# Nanobody variants against a Roseateles plasmid stabilization protein

Target, a plasmid stabilization protein from Roseateles: MKVCLHVEAQSDLLSIRKYIAARNQRRASSFVRELLDKIEGLAQMGDSFPVIARYARSGLRRRIHGNYQIIYRVFEEENTVDVLYVLHTSRDNVAFLAAWE

Starting nanobody (VHH), numbered sequentially along the chain: QVQLVESGGGVVQPGRSLRLSCAASGFTFSNYYDGWYRQAPGKQRELVASISSSDGSTNYADSVKGRFTISRDNSKNTMYLQMNSLKPEDTAVYYCAKSVIPLGDTDADYWGQGTQVTVSS

This is the structural model for those sequences.
């Protein structure tokens, strides 16, 4: 199964790298690597993490790493794991994710 | 785990050619960028060549255009850098890289260990 990183998730990762790099560029690179390792692991473990109840009709799941959540779904027709967002866990996402309800 | 392993570096005289290879394993992203970077002593790493997985489009640093060619063999999960007409200023450690976001001037998501290329008379 392949991992498809949607443009929004790519933008999220770039923003995370920039945010951390303002204080520590080496840590920014290592933390983004940890996130990418967790994202890549979804190719083998896509069904291992909980469906988000509020977005169950869309099949959205999340995997937590540090203070970030990886929002994804398994798209069985394409044999892909679609990673949609990488969001800070403290962020209020209800309005942001309303289209997925 | 993603692993990138470079090979093909060495010591050559000016005007000669080398081909670098980068074997990838554990990489499962469907959309990505492949690149070659180099770092000379005392200098920052620089992007030398890149190729997109989506449309095969390539980019080259001005200093290597017409001399270097990046390519990819998807059946072997291997990318190459053909380096022709080598010059002493091409002397550097060459790193292969993969990224799921566009390659930066100095940064990528995954790196190989590096292979030394030395061009001297």
């Amino acid at each position: 199964m392949k991992v498809c990183l949607h443009v929004e998730a790519q933008s999220d990762l770039l923003s995370i790298r920039k945010y951390i790099a303002a204080r520590n560029q080496r840590r920014a690179s290592s933390f983004v690597r940890e996130l990418l390792d967790k994202i890549e692991g979804l190719a083998q473990m896509g069904d291992s993490f909980p469906v988000i109840a509020r977005y169950a009709r869309s099949g959205l799941r999340r995997r937590i790493h540090g203070n970030y959540q990886i929002i994804y779904r398994v798209f069985e027709e394409e044999n892909t794991v679609d990673v949609l967002y990488v969001l800070h866990t403290s962020r209020d996402n209800v309005a942001f994710l309303a289209a997925w309800e | 785990q993603v692993q990138l392993v470079e090979s093909g570096g060495g010591v050559v005289q000016p005007g000669r050619s080398l081909r670098l290879s980068c074997a990838a394993s554990g990489f499962t992203f469907s959309n990505y960028y492949d690149g070659w970077y180099r770092q000379a002593p005392g200098k920052q790493r620089e992007l030398v060549a890149s190729i997109s997985s989506s449309d095969g489009s390539t980019n080259y640093a001005d200093s290597v255009k017409g001399r270097f060619t990046i390519s990819r063999d998807n059946s072997k999960n291997t990318m190459y850098l053909q380096m022709n007409s080598l010059k002493p200023e091409d002397t550097a450690v060459y790193y292969c890289a993969k990224s799921v976001i566009p390659l930066g001037d100095t940064d990528a998501d995954y790196w190989g260990q590096g292979t030394q290329v030395t061009v001297s008379s």

Every structure and every effect on binding described here is a computational prediction, and none is measured.

1. F27->N, N31->T and I101->D in the binder weaken predicted binding to the target. In the starting design, I101 in CDR3 rests against target Q10 and L14. In CDR1, N31 hydrogen-bonds to the backbone of target L5, and F27 grazes target K2 and E40. The variant has no reliable pose. A charge beside the nonpolar L14 may be costly, but no single change can be blamed. The starting design remains the parent sequence.

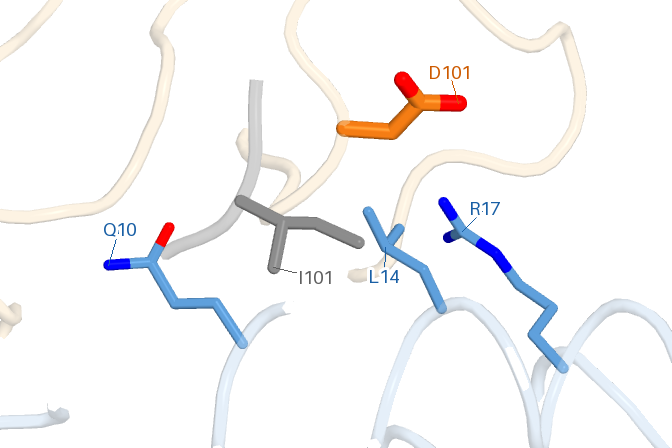
I101->D, with the old side chain in gray, the new one in orange and target Q10, L14 and R17 in blue. Dashes in these pictures mark polar contacts in a single prediction; some don't hold up in repeat predictions, and the text doesn't count them.

2. Introduce F29->M and V100->N and what you get is a decline in predicted binding. In the parent sequence, F29 in CDR1 lies against target V3, I39 and E40, while V100 in CDR3 contacts target L5 and L36. The variant cannot be placed with confidence. A polar amide probably suits those leucines poorly, though the changes are not tested apart. Neither is kept.

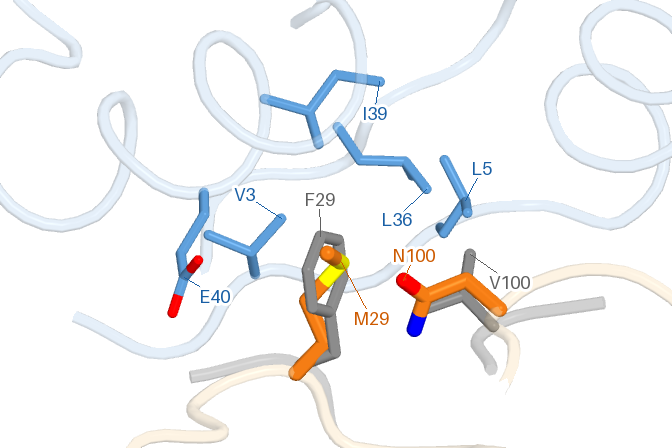
F29->M and V100->N, with target V3, L5, L36, I39 and E40.

3. Relative to the parent sequence, F29->M, I101->L and D109->E make the nanobody a far better predicted binder. M29 keeps the contacts of the phenylalanine and adds target L36. L101 stays on target L14 but leaves Q10. In CDR3, E109 lies along target V32, R33 and L36, without the salt bridge that D109 makes to R17, and binder Y110 gains a hydrogen bond to target D37. More flexible side chains may fit this largely helical surface better, but the credit belongs to the set. This variant becomes the parent sequence.

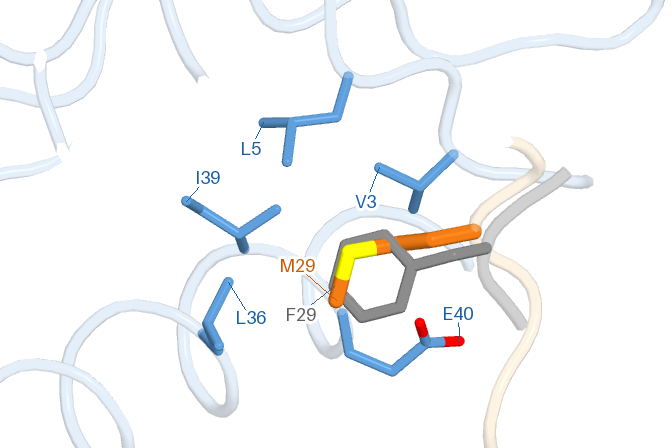
F29->M, with target V3, L5, L36, I39 and E40.

4. The predicted affinity of the D55->G variant, set against the parent sequence, comes out ahead. Neither residue at this CDR2 position makes a lasting contact with the target, so the effect appears indirect. In CDR1, T28 now packs against target A43 instead of E40, the M29 backbone hydrogen-bonds to E40, and N31 bonds to the backbone of target L5. M29 gives up target L36. Glycine may let the neighboring loop settle differently. G55 is carried forward.

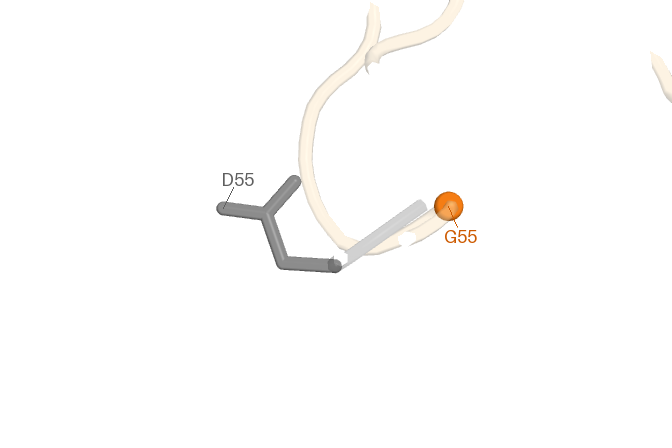
D55->G, with the old binder laid onto the new pose and no target residue near enough to draw.

5. The S30->I form of the binder is predicted to grip the target less tightly. S30 in CDR1 only brushes target K2 and V3, whereas I30 leans on K2 and forms a backbone hydrogen bond with V3. Next door, however, binder M29 loses target I39 and E40. The new contacts along the target strand seem not to repay that loss, and S30 stays.

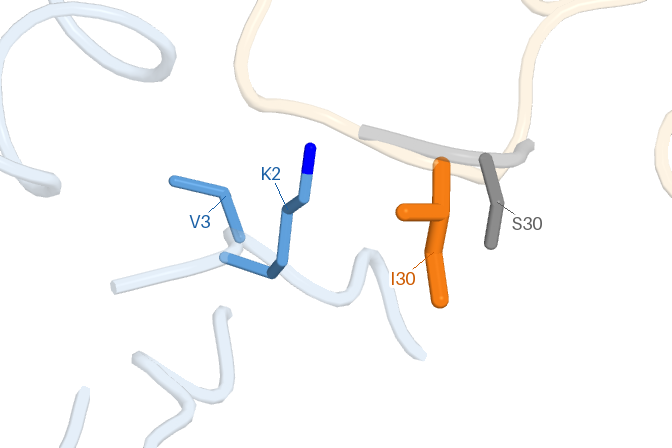
S30->I, with target K2 and V3.

6. Should N31->A and E109->Y be adopted, the target is expected to be held more weakly. Alanine cannot make the side-chain hydrogen bond from binder N31 to the target L5 backbone. E109, which in the current parent sequence does form a salt bridge with target R17, gives way to a tyrosine that hydrogen-bonds to target D37 and E40, and the pose shifts. Either lost interaction could explain the decline. Both changes are dropped.

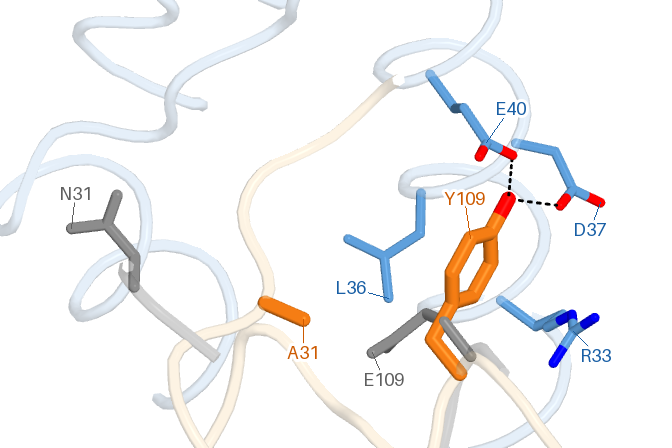
E109->Y and N31->A, with the old binder laid onto the new pose and target R33, L36, D37 and E40.

7. D107->K in the binder weakens computed binding. This CDR3 position hydrogen-bonds to target R17 through its backbone with either side chain. Elsewhere, binder T106 gains contact with R17 and binder M29 loses target I39. A plausible cause is electrostatic, since a positive charge replaces a negative one near an arginine. D107 is retained.

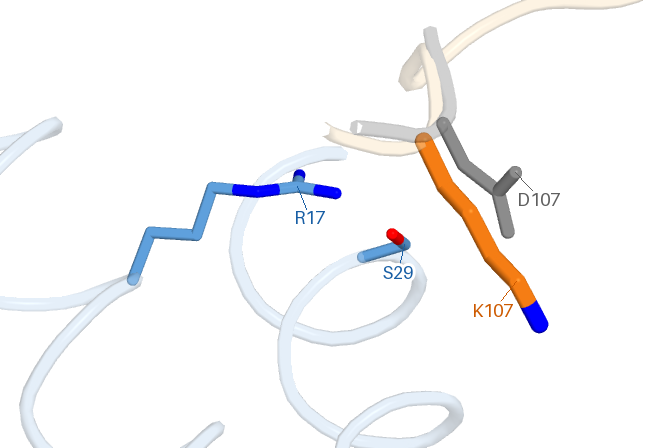
D107->K, with target R17 and S29.

8. Introduce M29->F and L101->I and the result is a large decline in predicted binding. Both restore starting residues. F29 touches target V3, L5, I39 and E40 but lacks the backbone hydrogen bond that M29 makes to E40, and binder T28 and Y32 also lose bonds to that glutamate. I101 contacts target L13 and L14, where L101 reaches L14 and R17. The methionine and leucine matter as a pair, though their shares are unknown, and both stay.

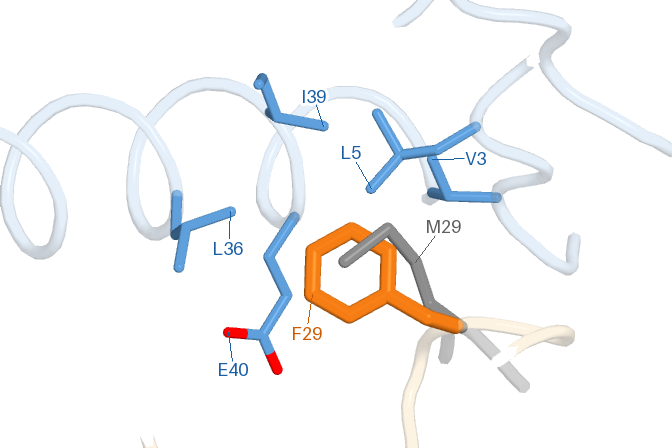
M29->F, with target V3, L5, L36, I39 and E40.

9. Relative to the parent sequence, N31->F, T106->E and E109->M make the nanobody a poorer predicted binder. F31 only skims target C4, L5 and Q10, with no hydrogen bond to the L5 backbone. In CDR3, neither E106 nor M109 holds a stable contact, so the salt bridge to target R17 and the packing of E109 along the helix disappear. The pose shifts. The losses at 31 and 109 probably matter most, as T106 hardly reaches the target. The parent sequence stands.

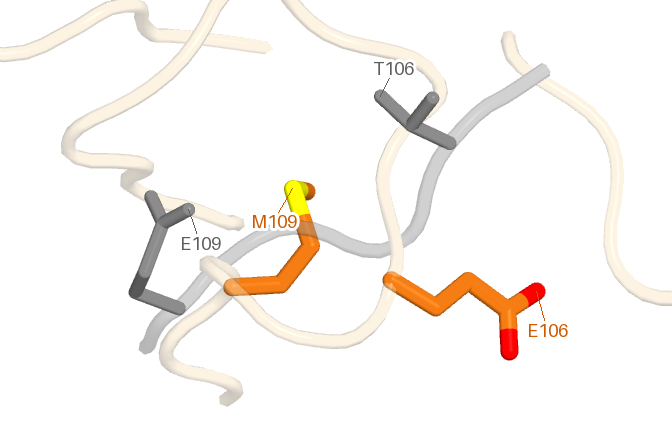
E109->M and T106->E, with the old binder laid onto the new pose and no target residue near enough to draw.

10. The modelled affinity of the V100->D variant, set against the parent sequence, comes out far behind. V100 sits against target L5 and L36, and its backbone hydrogen-bonds to target Q10. Of these, D100 keeps only L36, and it brings a negative charge close to target E40. The binder moves, and its T28 and M29 lose their hydrogen bonds to E40. The site appears to need a nonpolar side chain, which also fits the asparagine in variant 2. V100 stays.

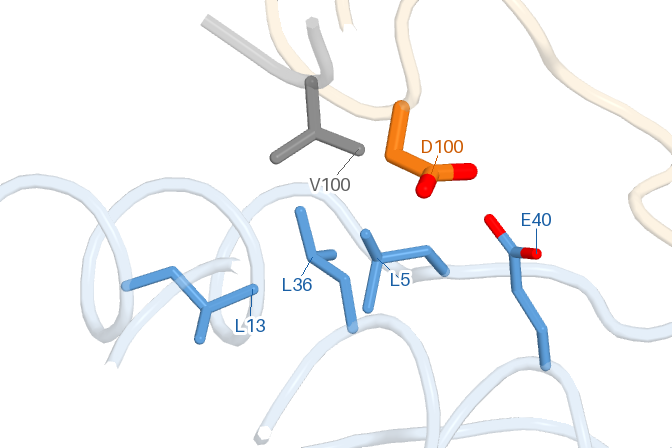
V100->D, with target L5, L13, L36 and E40.

11. The N31->R form of the binder is predicted to grip the target far less tightly. Like the asparagine, R31 touches target L5 and hydrogen-bonds to its backbone, so the contacts do not explain the result. The added bulk or charge may be responsible. N31 is kept.

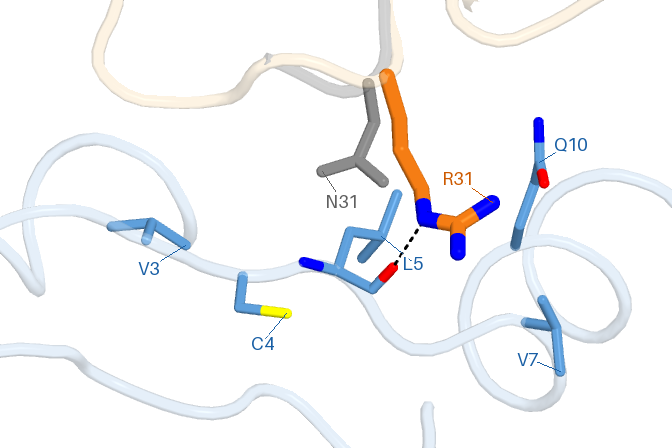
N31->R, with target V3, C4, L5, V7 and Q10.

12. Should E109->Q be adopted, the target is expected to be held more weakly. Glutamine has nearly the shape of glutamate but no charge. It keeps target L36, loses the salt bridge to R17 and hydrogen-bonds to E40 instead, while the backbones of binder T28 and M29 let go of E40. This single change suggests that the negative charge itself is useful at 109, in line with the tyrosine and methionine variants. E109 remains.

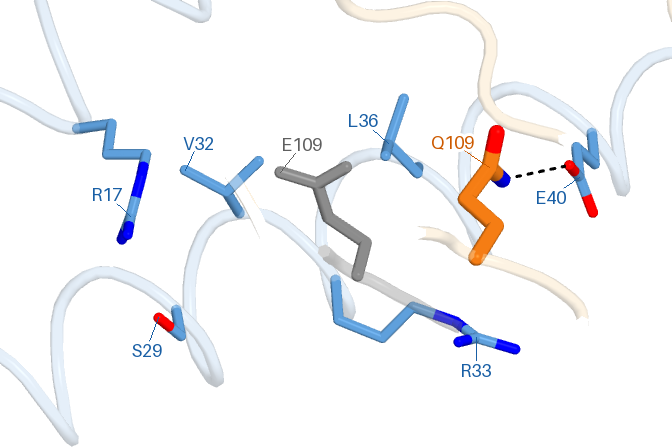
E109->Q, with target R17, S29, V32, R33, L36 and E40.

13. M29->F, Y32->F and L101->I in the binder greatly weaken predicted binding. This repeats variant 8 and also removes the hydroxyl of Y32 in CDR1, which hydrogen-bonds to target E40. F32 makes no lasting contact, F29 again lacks the backbone bond to E40, and I101 touches only target L13. Since variant 8 already falls far behind, the cost of the hydroxyl cannot be read from this result. Nothing is carried forward.

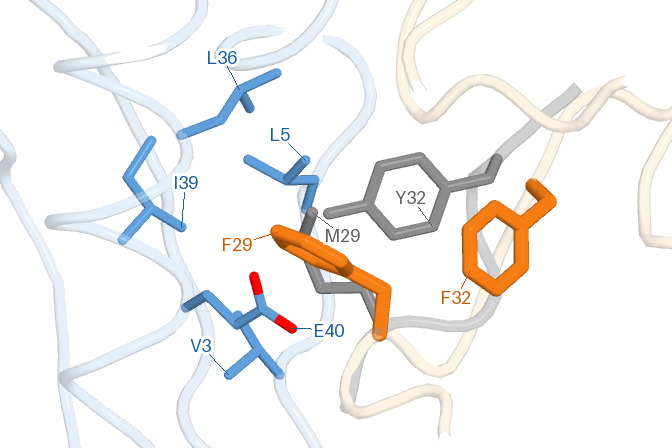
M29->F and Y32->F, with target V3, L5, L36, I39 and E40.

14. Introduce G26->P, Y33->R and Y110->R and what you get is a steep decline in computed binding. Binder G26 and Y33, both in CDR1, are marginal to the interface, whereas Y110 in CDR3 lies on target R33 and L36 and hydrogen-bonds to D37. No dependable pose emerges for the variant. An arginine at 110 might be repelled by target R33, and proline might strain CDR1, but both are conjecture. The parent sequence is unchanged.

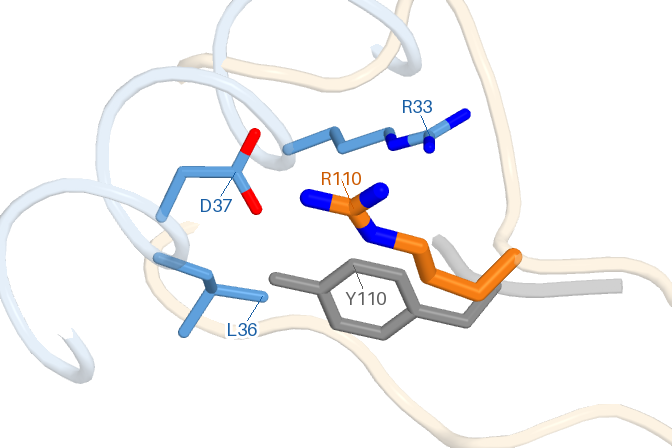
Y110->R, with the variant laid onto the earlier design's pose and target R33, L36 and D37.

15. Relative to the parent sequence, T28->H and Y33->Q make the nanobody a better predicted binder. H28 keeps the contact with target A43 and the backbone bond to E40. It gives up the threonine's side-chain bond to E40, but hydrogen-bonds to target Q44, rests on V3 and pairs with the V3 backbone. Binder Q33 has no stable contact, and L101 gains target L13. The histidine, spanning strand and helix, is the likelier contributor, though it is not tested alone. Both changes enter the parent sequence.

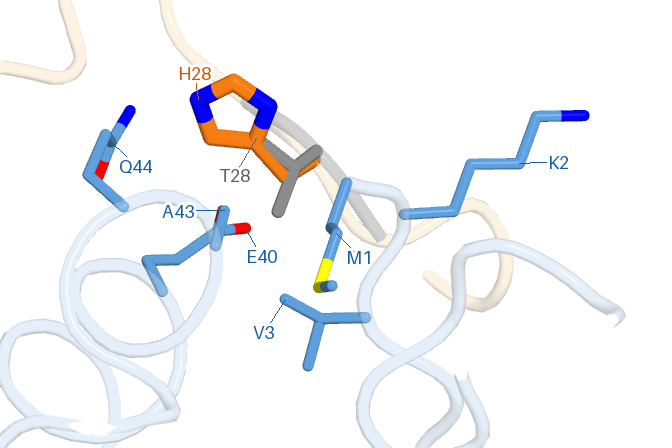
T28->H, with target M1, K2, V3, E40, A43 and Q44.

16. The predicted affinity of the variant with Y32->F, P102->G and E109->D, set against the parent sequence, comes out far behind. F32 loses the hydrogen bond to target E40, and G102 in CDR3 loses the proline's backbone bond to target R17. D109 keeps the salt bridge to R17 and the contact with L36, but the shorter side chain no longer lies on target V32 and R33. Glycine may also loosen the loop. The causes cannot be separated, and all three changes are dropped.

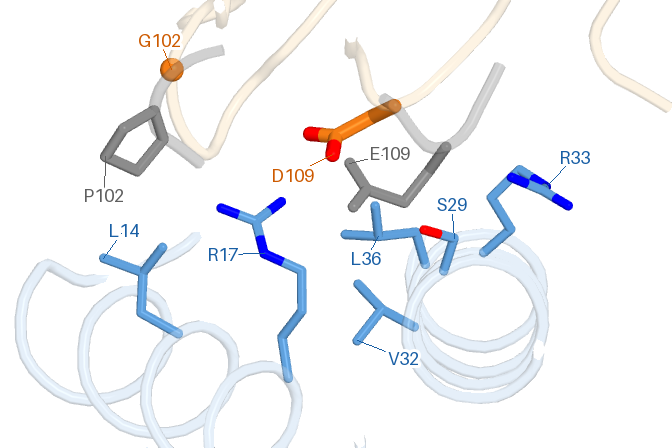
E109->D and P102->G, with target L14, R17, S29, V32, R33 and L36.

17. The form of the binder with N31->L and Y32->R is predicted to grip the target less tightly. Neither new residue stays in contact, so the hydrogen bonds to the target L5 backbone and to E40 are gone. Binder H28 also loses its bond to target Q44. Arginine could in principle pair with E40 but does not here, which suggests that placement matters as well as charge. N31 and Y32 remain.

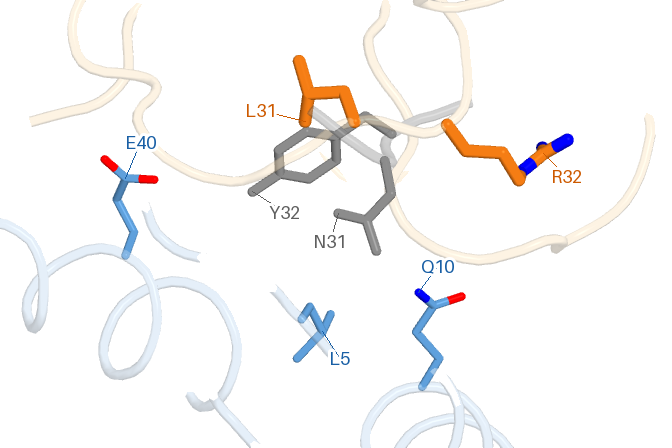
Y32->R and N31->L, with target L5, Q10 and E40.

18. Should F27->Y and Y32->F be adopted, the target is expected to be held more weakly. Binder position 27 only grazes target E40 with either ring. F32 cannot hydrogen-bond to E40 and all but leaves it, and binder M29 loses target I39. With so little changing at 27, this is the clearest suggestion that the Y32 hydroxyl matters, although it is not isolated. Neither change is kept.

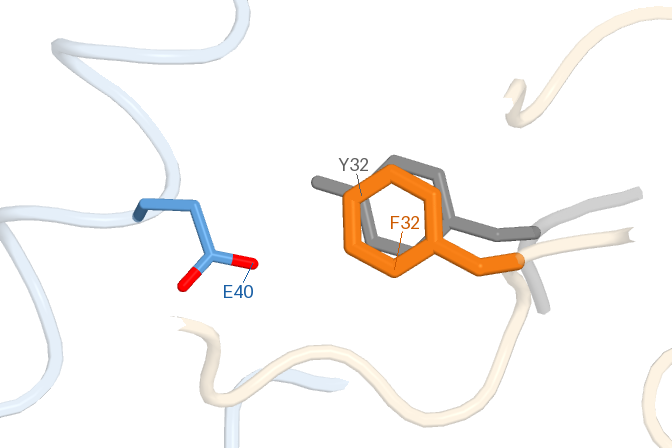
Y32->F, with target E40.

19. Y32->A, L101->V and T106->V in the binder weaken modelled binding. A32 no longer reaches target E40, and V106 loses the threonine's faint contact with target Q25 and S29. V101 is well engaged, touching target L13, L14, V32 and L36 and bonding to R17 through its backbone. In CDR1, however, H28 loses target Q44 and M29 stops packing against E40. Those losses may outweigh any gain at 101. The parent sequence stands.

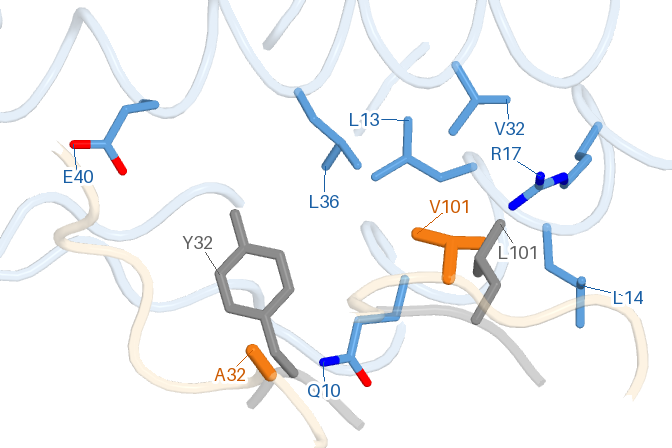
L101->V and Y32->A, with target Q10, L13, L14, R17, V32, L36 and E40.

The best design is variant 15, which carries T28->H, F29->M, Y33->Q, D55->G, I101->L and D109->E. Its interface is modelled with confidence, and it is predicted to bind far better than the starting design.

Final sequence: QVQLVESGGGVVQPGRSLRLSCAASGFHMSNYQDGWYRQAPGKQRELVASISSSGGSTNYADSVKGRFTISRDNSKNTMYLQMNSLKPEDTAVYYCAKSVLPLGDTDAEYWGQGTQVTVSS

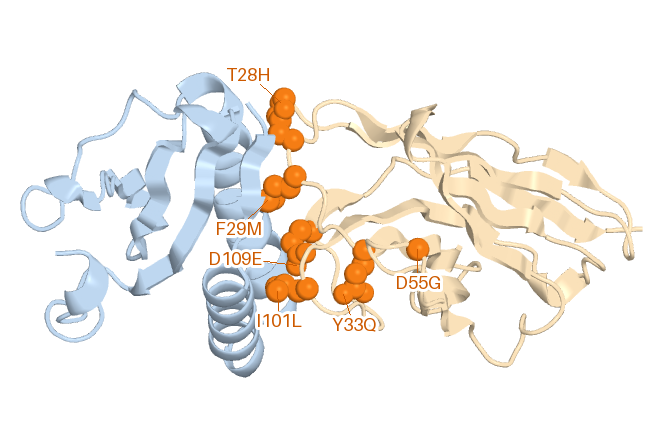
The whole final complex, with the target in pale blue, the binder in pale orange and the side chains that differ from the start as orange spheres.

The predictions favor a binder that works through CDR1 and CDR3. CDR1 covers the place where the target's first strand meets the helix bearing E40. The preferred residues are histidine at 28, reaching target V3 and Q44; a flexible, nonpolar methionine at 29, against target V3, L5 and I39; a small amide at 31, bonding to the target L5 backbone; and tyrosine at 32, offering its hydroxyl to target E40.

In CDR3, the predictions favor nonpolar valine at 100 for target L5 and L36, and leucine at 101 for target L13 and L14. Binder P102, D107 and E109 gather around target R17, with the glutamate supplying both a negative charge and the length to lie along target V32, R33 and L36. Tyrosine at 110 rests on the same helix and bonds to target D37. Glycine at 55 helps without a lasting contact of its own. The preferences at 28, 29, 32, 101, 102 and 110 rest on combined changes and are less certain.

The predictions disfavor a negative charge at binder position 100, a positive charge at 107, a neutral residue at 109, isoleucine at 30, and every tested replacement of N31 or Y32. New contacts alone are a poor guide, since several variants gain them while loosening the hold of CDR1 on target E40, and are predicted to bind more weakly.